# Fitting a minibinder to an arsenate reductase/amino-acid N-acetyltransferase

How does a helix grip a surface that mixes greasy side chains, exposed backbone and acidic groups? Nonpolar atoms benefit from burial, while polar ones need partners to replace the water they lose. This is the problem facing an 89-residue minibinder against an arsenate reductase/amino-acid N-acetyltransferase from Hyphomicrobiales.

Target sequence: MHEIALEMLEGLQAEPIASSDVDFRSALRSLHLPAEDLDQSSGHFFRFWDTDRTTVGYGGTELTEDGVALLRSIVVLPEHQHHGNGGKITKSLLRYASGQGAMAAYLLTTDCEPFFGRLGFQRIERADAPSSISQSTQAADLCPSSASLMTRPTGV

Starting binder: MALYEILAGAARGLSPEEAERYGSLFHRLDLIVRRAEREGRSPEEAMREFLRESEGERELVEEFIENVERRLSPEDREEFRRIVEAARR

Predicted structure:
């Protein structure tokens, strides 16, 4: 069994998980986030926990052949929200994507634009994004057309 | 090689400190270059737009350009320098 080495980033420990992880999928469904395309995803997904070994959330990234990353499935469990964990998870994913050679990250959001803006993301038009992002299942099929496409460099 | 590919190659292996210092410039240039290519504009036009939009950061832009040049193969470095020189005229 090959495992990606765990890194403690931003005060959280990150554990690689399979996209089929039952607790991950359950968390997505309970928070009404898309999970239907996970079986076809080649993304890299993680469980995040604090020093008490309590799971605080999940997140993932899909790396493209043209050198960018699509962040997705960023979840903070309800009892751990409002403690900066969303930012910590997002920054951990950015550092992972950077270490894998992606120089920019993209994401789609319908109602968290101000949150990601404070993390350095900026809105862009879908026409200005790489085709690997604009034609992704997330952008083309799963997210509403009203979702904001946002981007930032992967470096912190 | 297309300019955005050159830039992607230069971004690989940045230290966290370099990514923090130059990351916004990498990202700004990448977006400008991709849009220019989609619109059929030249890499020189894209670079000129980048320099204009970054006018308030002249010293940092010069550091950024030198950082990119150091990371490139000799062939890519020569092409990048040509584009930068054309954009400065």
């Amino acid at each position: 069994m090959h495992e990606i080495a765990l890194e403690m980033l931003e005060g959280l420990q990150a554990e690689p998980i399979a996209s089929s992880d039952v607790d991950f999928r359950s968390a997505l469904r309970s928070l009404h986030l898309p999970a239907e395309d996970l079986d076809q995803s080649s993304g890299h997904f993680f469980r995040f926990w604090d020093t008490d070994r309590t799971t605080v959330g999940y997140g993932g990234t899909e790396l493209t052949e043209d050198g960018v990353a699509l962040l997705r499935s960023i979840v903070v469990l309800p009892e751990h929200q409002h403690h900066g964990n969303g930012g910590k998870i997002t920054k951990s994913l950015l550092r992972y994507a950077s270490g894998q050679g992606a120089m920019a990250a993209y994401l789609l959001t319908t109602d968290c634009e101000p949150f990601f803006g404070r993390l350095g993301f900026q809105r862009i038009e879908r026409a200005d994004a790489p085709s690997s992002i604009s034609q992704s299942t997330q952008a083309a099929d799963l997210c509403p057309s009203s979702a904001s496409l946002m981007t930032r460099p992967t470096g912190v | 090689m297309a300019l955005y590919e050159i830039l992607a190659g230069a971004a690989r292996g940045l230290s966290p400190e370099e990514a923090e210092r130059y990351g916004s410039l990498f990202h700004r240039l990448d977006l400008i270059v991709r849009r220019a290519e989609r619109e059929g504009r030249s890499p020189e036009e894209a670079m000129r737009e980048f320099l204009r939009e970054s006018e308030g950061e002249r010293e940092l832009v010069e550091e950024f350009i030198e950082n990119v040049e150091r990371r490139l193969s000799p062939e890519d470095r020569e092409e990048f320098r040509r584009i930068v020189e054309a954009a400065r005229r």

Every structure here is predicted, and every effect reflects a computed assessment of the interface, not a measurement. Each mutant is made from and compared with the current lead, initially the starting binder. Replaced residues belong to the binder, and the partners they touch belong to the target.

## Phe26→Val

Problem: Phe26, in the binder's second helix, rests against target Met103. What happens when valine replaces the ring?

Solution: The replacement is predicted to be tolerated, leaving the current lead in place. Valine still reaches Met103, so a smaller nonpolar group apparently suffices.

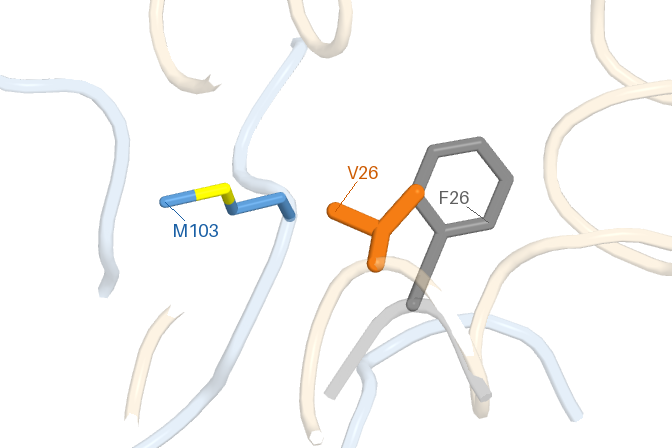
Phe26→Val beside target Met103, with the old side chain gray, the new one orange and the target blue. These views use one predicted model apiece and draw its polar contacts as dashes; the text counts only contacts that most of the models share.

## Ala11→Val

Problem: Ala11 meets Met103 from the first helix. Do two more carbons matter?

Solution: The predicted effect is neutral, and alanine stays. Valine touches the same methionine and finds no new partner.

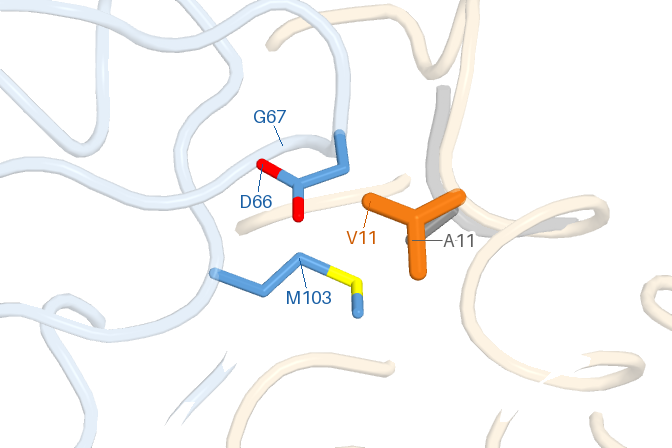
Ala11→Val near target Asp66, Gly67 and Met103, with the old binder laid onto the new pose.

## Arg35→Trp and Arg38→Glu

Problem: In the second helix, Arg35 grazes Asp128, while Arg38 forms a salt bridge with it, touches Ala127 and hydrogen-bonds to that alanine's backbone. What follows from replacing both?

Solution: The pair is predicted to be damaging and is dropped. No reliable pose emerges. Glutamate may be repelled by Asp128, although the tryptophan could also contribute.

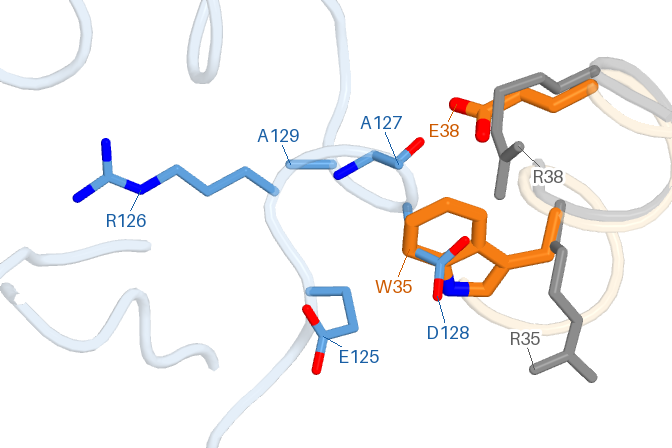
Arg35→Trp and Arg38→Glu laid onto the earlier pose, near target Ala127 and Asp128.

## Asp30→Glu

Problem: Asp30, also in the second helix, lies against Met103. What does the same charge do on a longer arm?

Solution: Lengthening it is predicted to be damaging, so aspartate remains. The binder's placement becomes uncertain; perhaps the extra methylene leaves the carboxylate poorly accommodated.

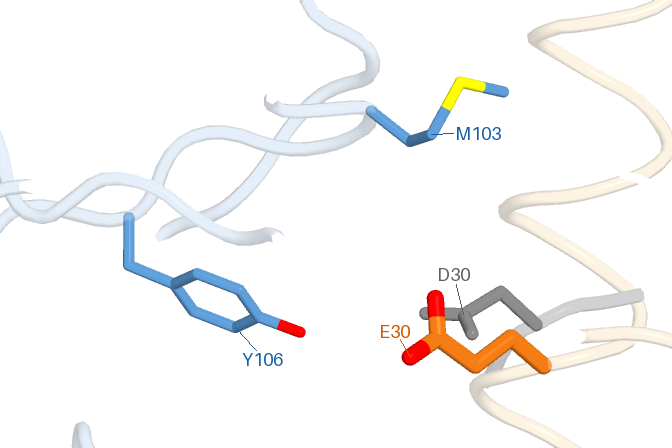
Asp30→Glu beside target Met103 and Tyr106.

## Ser24→Ala and His27→Trp

Problem: On the second helix, Ser24 brushes Pro153. His27 covers the strand residues Ala104, Thr151, Arg152 and Pro153, hydrogen-bonding to Thr151. How do alanine and tryptophan compare?

Solution: Together they are predicted to be advantageous, and this mutant becomes the current lead. Ala24 settles against Pro153, while Trp27 keeps histidine's contacts, including the hydrogen bond, and adds Gln122. An indole offers a broader face while retaining an NH donor, which plausibly suits these strands, but neither replacement can be credited alone.

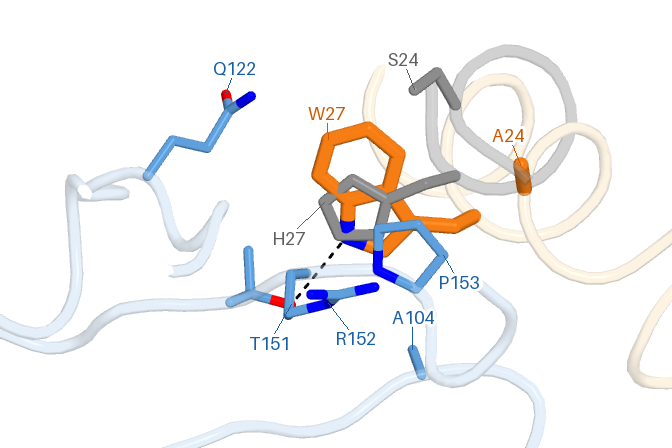
Ser24→Ala and His27→Trp against target Ala104, Gln122 and Thr151 through Pro153.

## Phe26→Trp

Problem: Phe26 still leans on Met103. What does a larger ring do?

Solution: Tryptophan is predicted to be tolerated, but is not adopted. It keeps the Met103 contact, and binder Arg38 picks up Ala127 without evident benefit.

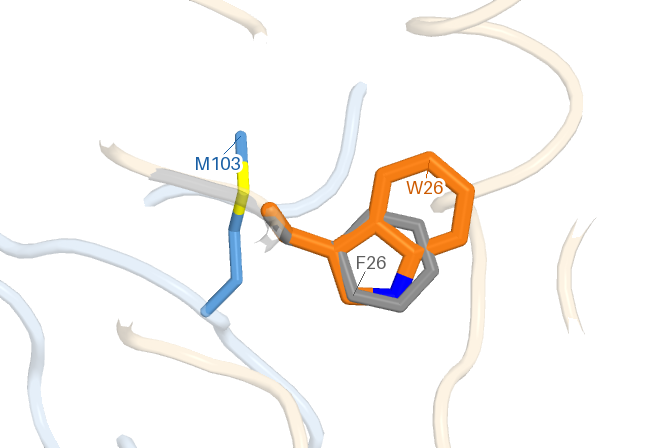
Phe26→Trp beside target Met103.

## Ala19→Asp and Arg35→Leu

Problem: Early in the second helix, Ala19 only skims Ser98, Gly101 and Ala102, as Arg35 does Asp128. What if one gains a charge and the other loses one?

Solution: The combination is predicted to be severely damaging and is discarded. The pose is unresolved. Aspartate may lose water against the target loop without compensation, though removing a positive charge near Asp128 could matter too.

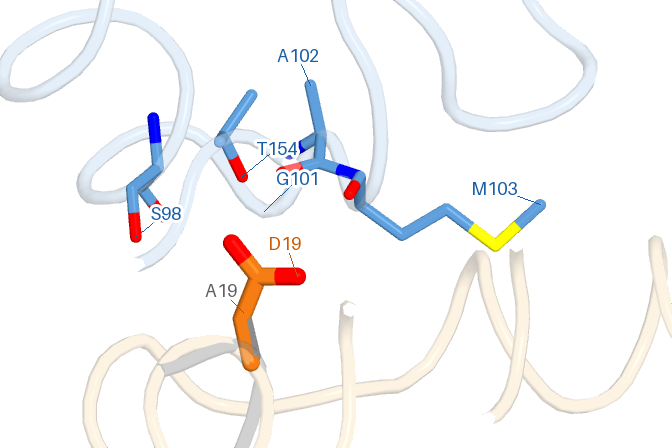
Ala19→Asp laid onto the earlier pose, near target Ser98, Gly101 and Ala102.

## Ala24→Trp and Trp27→Lys

Problem: Ala24 touches Pro153, and Trp27 spans Ala104, Gln122 and Thr151 through Pro153. What if tryptophan moves one turn back and lysine takes its place?

Solution: A strongly damaging effect is predicted, and the current lead stands. No dependable arrangement appears. Lysine probably cannot reproduce the flat ring's coverage, and position 24 may lack room for an indole.

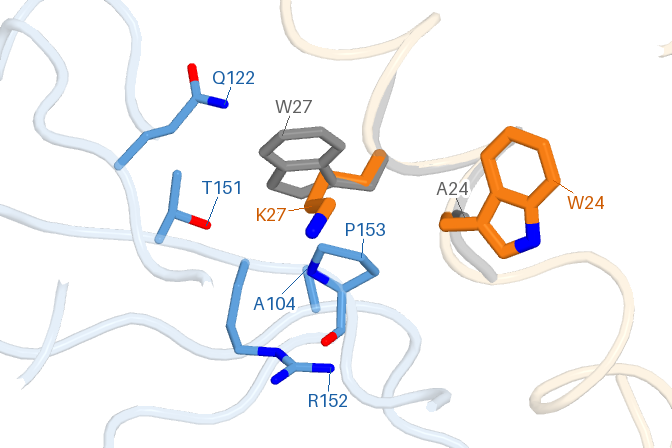
Ala24→Trp and Trp27→Lys laid onto the earlier pose, near target Gln122, Thr151 and Pro153.

## Glu20→Asp and Trp27→Asn

Problem: Glu20, in the second helix, has no consistent partner, whereas Trp27 covers the strands and hydrogen-bonds to Thr151. How do two shorter polar residues fare?

Solution: They are predicted to be highly damaging and are not kept. The binder cannot be placed reliably. Asparagine can donate hydrogen bonds but covers little surface, a likely cause, although Asp20 cannot be ruled out.

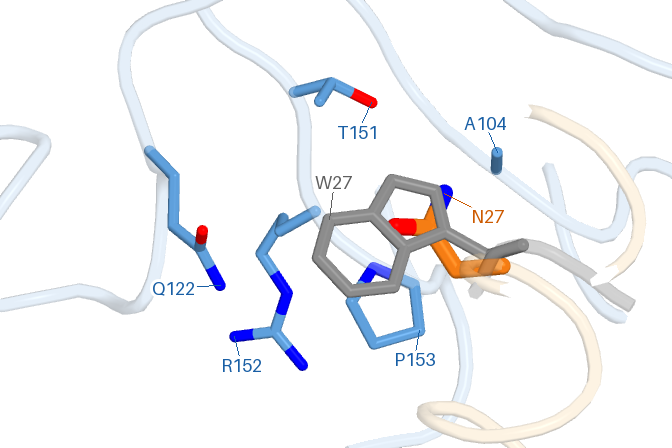
Trp27→Asn beside target Ala104, Gln122 and Thr151 through Pro153.

## Arg34→Tyr

Problem: Arg34 reaches from the second helix to Pro130 in a target loop. How does an aromatic ring serve there?

Solution: Arginine stays, because tyrosine is predicted to be severely damaging. With no trustworthy pose, we can only infer that a flexible, positive side chain better suits a neighborhood containing target Asp66 and Asp128.

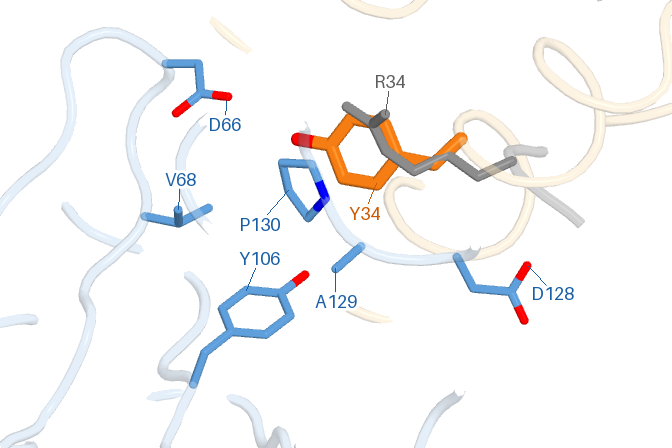
Arg34→Tyr among target Asp66, Tyr106, Asp128 and Pro130.

## Pro16→Gln

Problem: Pro16 sits against Gly99, near the start of the binder's second helix. What does a flexible amide change?

Solution: Glutamine is predicted to be tolerated and is not carried forward. It lightly brushes Arg95 and Ser98. Binder Arg34 gains a salt bridge to Asp66 and Arg38 a hydrogen bond to the Ala127 backbone, yet these bring no net gain.

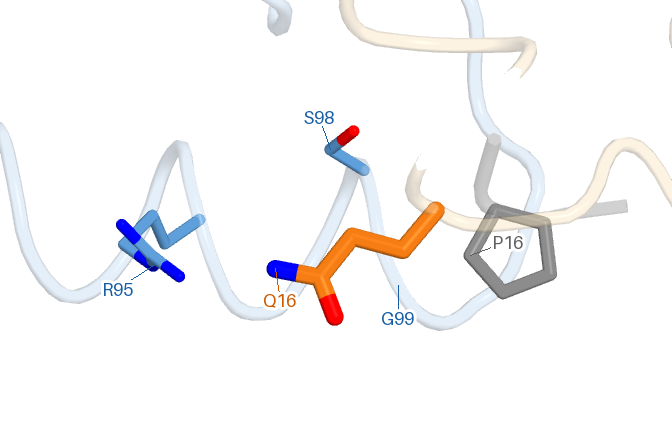
Pro16→Gln near target Arg95, Ser98 and Gly99.

## Glu20→Trp

Problem: Glu20 makes no lasting contact. Does a large aromatic group alter matters?

Solution: The prediction is neutral, so glutamate remains. Tryptophan merely grazes Ser98, suggesting that this position is peripheral.

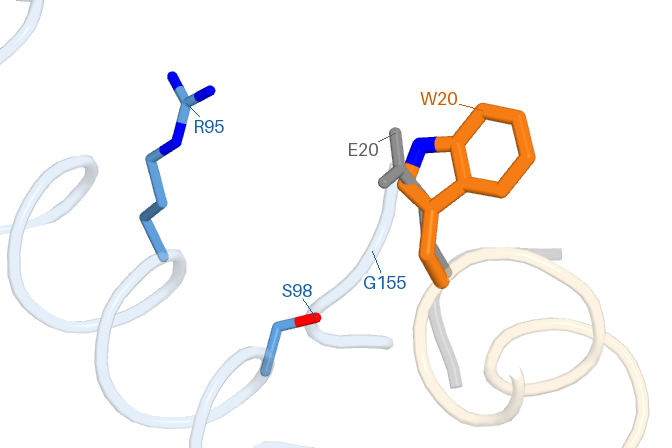
Glu20→Trp near target Arg95, Ser98 and Gly155.

## Pro16→Gly

Problem: Pro16 presses its ring against Gly99. What happens with no side chain at all?

Solution: Glycine is predicted to be strongly advantageous, and the mutant becomes the current lead. Gly16 only skims Ser98, Gly99 and Gly101, but binder Leu14 now meets Gly101. Since glutamine also removes the ring without benefit, glycine's tiny size or backbone freedom may let this segment settle closer.

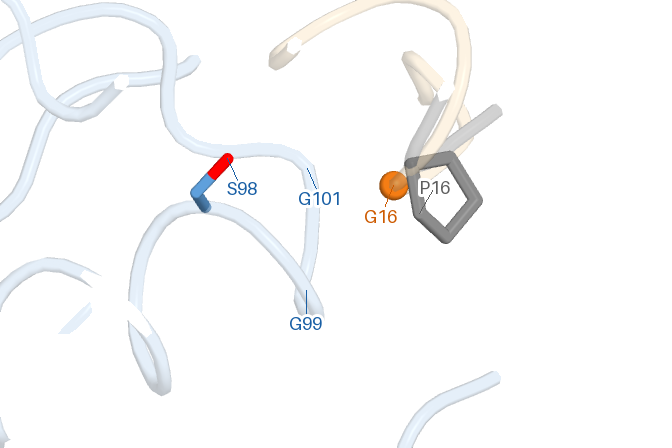
Pro16→Gly near target Ser98, Gly99 and Gly101.

## Ala19→Val

Problem: Ala19 now rests on Gly101. What does a branched side chain do here?

Solution: Valine is predicted to be advantageous and joins the current lead. It contacts Ser98, Gly101, Ala102 and Met103, probably filling space along the loop without burying a charge. Elsewhere in the binder, Leu31 gains Ile124 while Ala11 loses Met103.

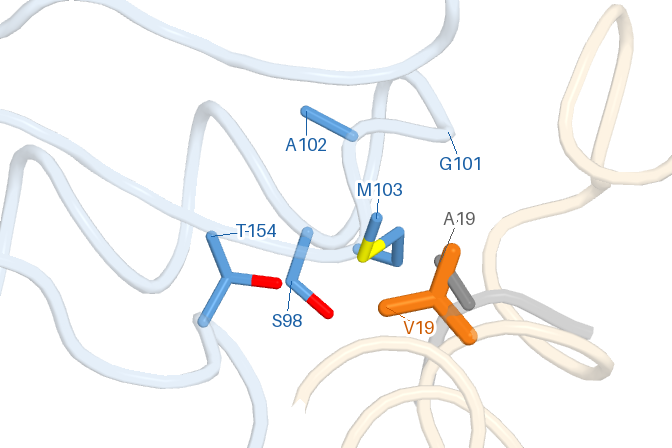
Ala19→Val against target Ser98 and Gly101 through Met103.

## Val19→Met and Phe26→Asp

Problem: Val19 nestles along that loop and shares Met103 with Phe26. What comes of lengthening one and making the other acidic?

Solution: This mutant is predicted to be highly damaging and is set aside. Its docking is uncertain. Met19 may crowd the loop, or Asp26 may press a charge against nonpolar Met103; the two effects cannot be separated.

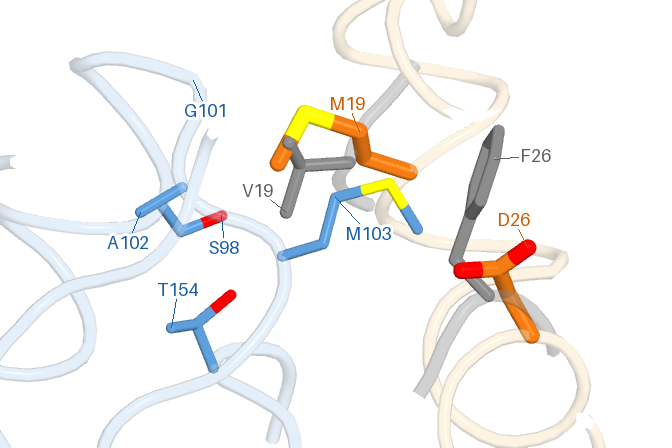
Val19→Met and Phe26→Asp near target Ser98 and Gly101 through Met103.

## Trp27→Met

Problem: Trp27 lies across Ala104, Gln122 and Thr151 through Pro153. How does a flexible nonpolar chain compare?

Solution: The prediction is strongly damaging, and tryptophan stays. No convincing pose forms. This single replacement suggests that greasiness alone is insufficient, since methionine lacks both the ring and the NH donor that histidine and tryptophan share.

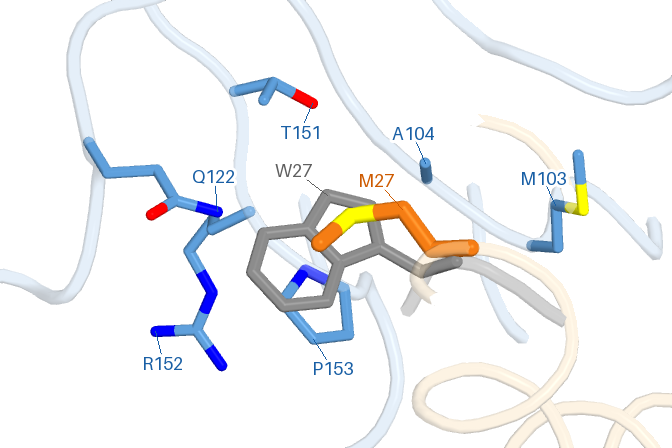
Trp27→Met beside target Ala104, Gln122 and Thr151 through Pro153.

## Phe26→Trp alongside Gly16 and Val19

Problem: Phe26 touches Met103, which binder Val19 now also contacts. Does tryptophan behave differently in this setting?

Solution: Again it is predicted to be tolerated, and phenylalanine is retained. Trp26 holds Met103, while binder Arg38 gains Ala127 and Arg34 loses Ala129. The extra ring area seems to add little.

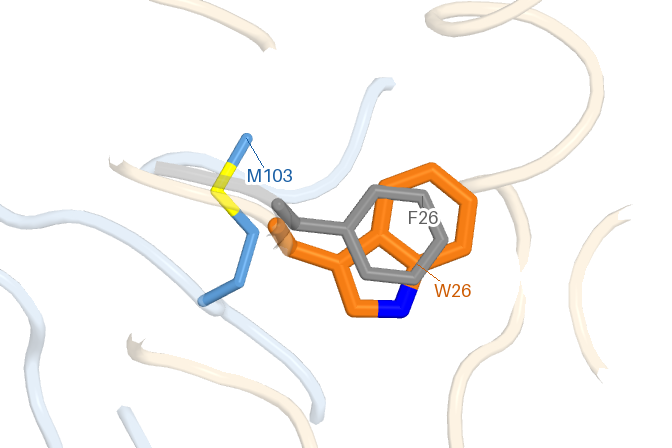
Phe26→Trp next to target Met103.

## What this target wants

The best design carries Pro16→Gly, Ala19→Val, Ser24→Ala and His27→Trp. Together these are predicted to be strongly advantageous over the start, with a confidently modelled interface.

Final binder: MALYEILAGAARGLSGEEVERYGALFWRLDLIVRRAEREGRSPEEAMREFLRESEGERELVEEFIENVERRLSPEDREEFRRIVEAARR

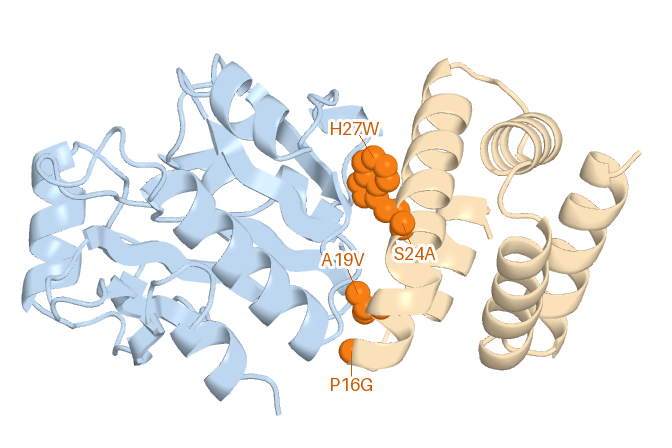
The final complex, with the target pale blue, the binder pale orange and side chains that differ from the start as orange spheres.

The predictions favor an interface carried mainly by the binder's second helix. At its beginning, they prefer glycine at 16 and compact, nonpolar valine at 19 against the target loop. In the middle, they favor tryptophan at 27, covering the strands and hydrogen-bonding to Thr151, accompanied by alanine at 24 and supported by Leu31 on Ile124 and Thr151. Farther along, arginines at 34 and 38 suit the region around target Asp128. Binder loop residues add contacts whose importance is untested: Arg12 with Glu65, and Leu14 with Gly101 and Met103.

Position 26 accepts nonpolar side chains of varied size, and added bulk at 11 or 20 brings no predicted gain. The predictions disfavor losing the ring at 27, lengthening Asp30 or placing tyrosine at 34. Acidic residues at 19, 26 and 38 also look unfavorable, though each appears only alongside another replacement.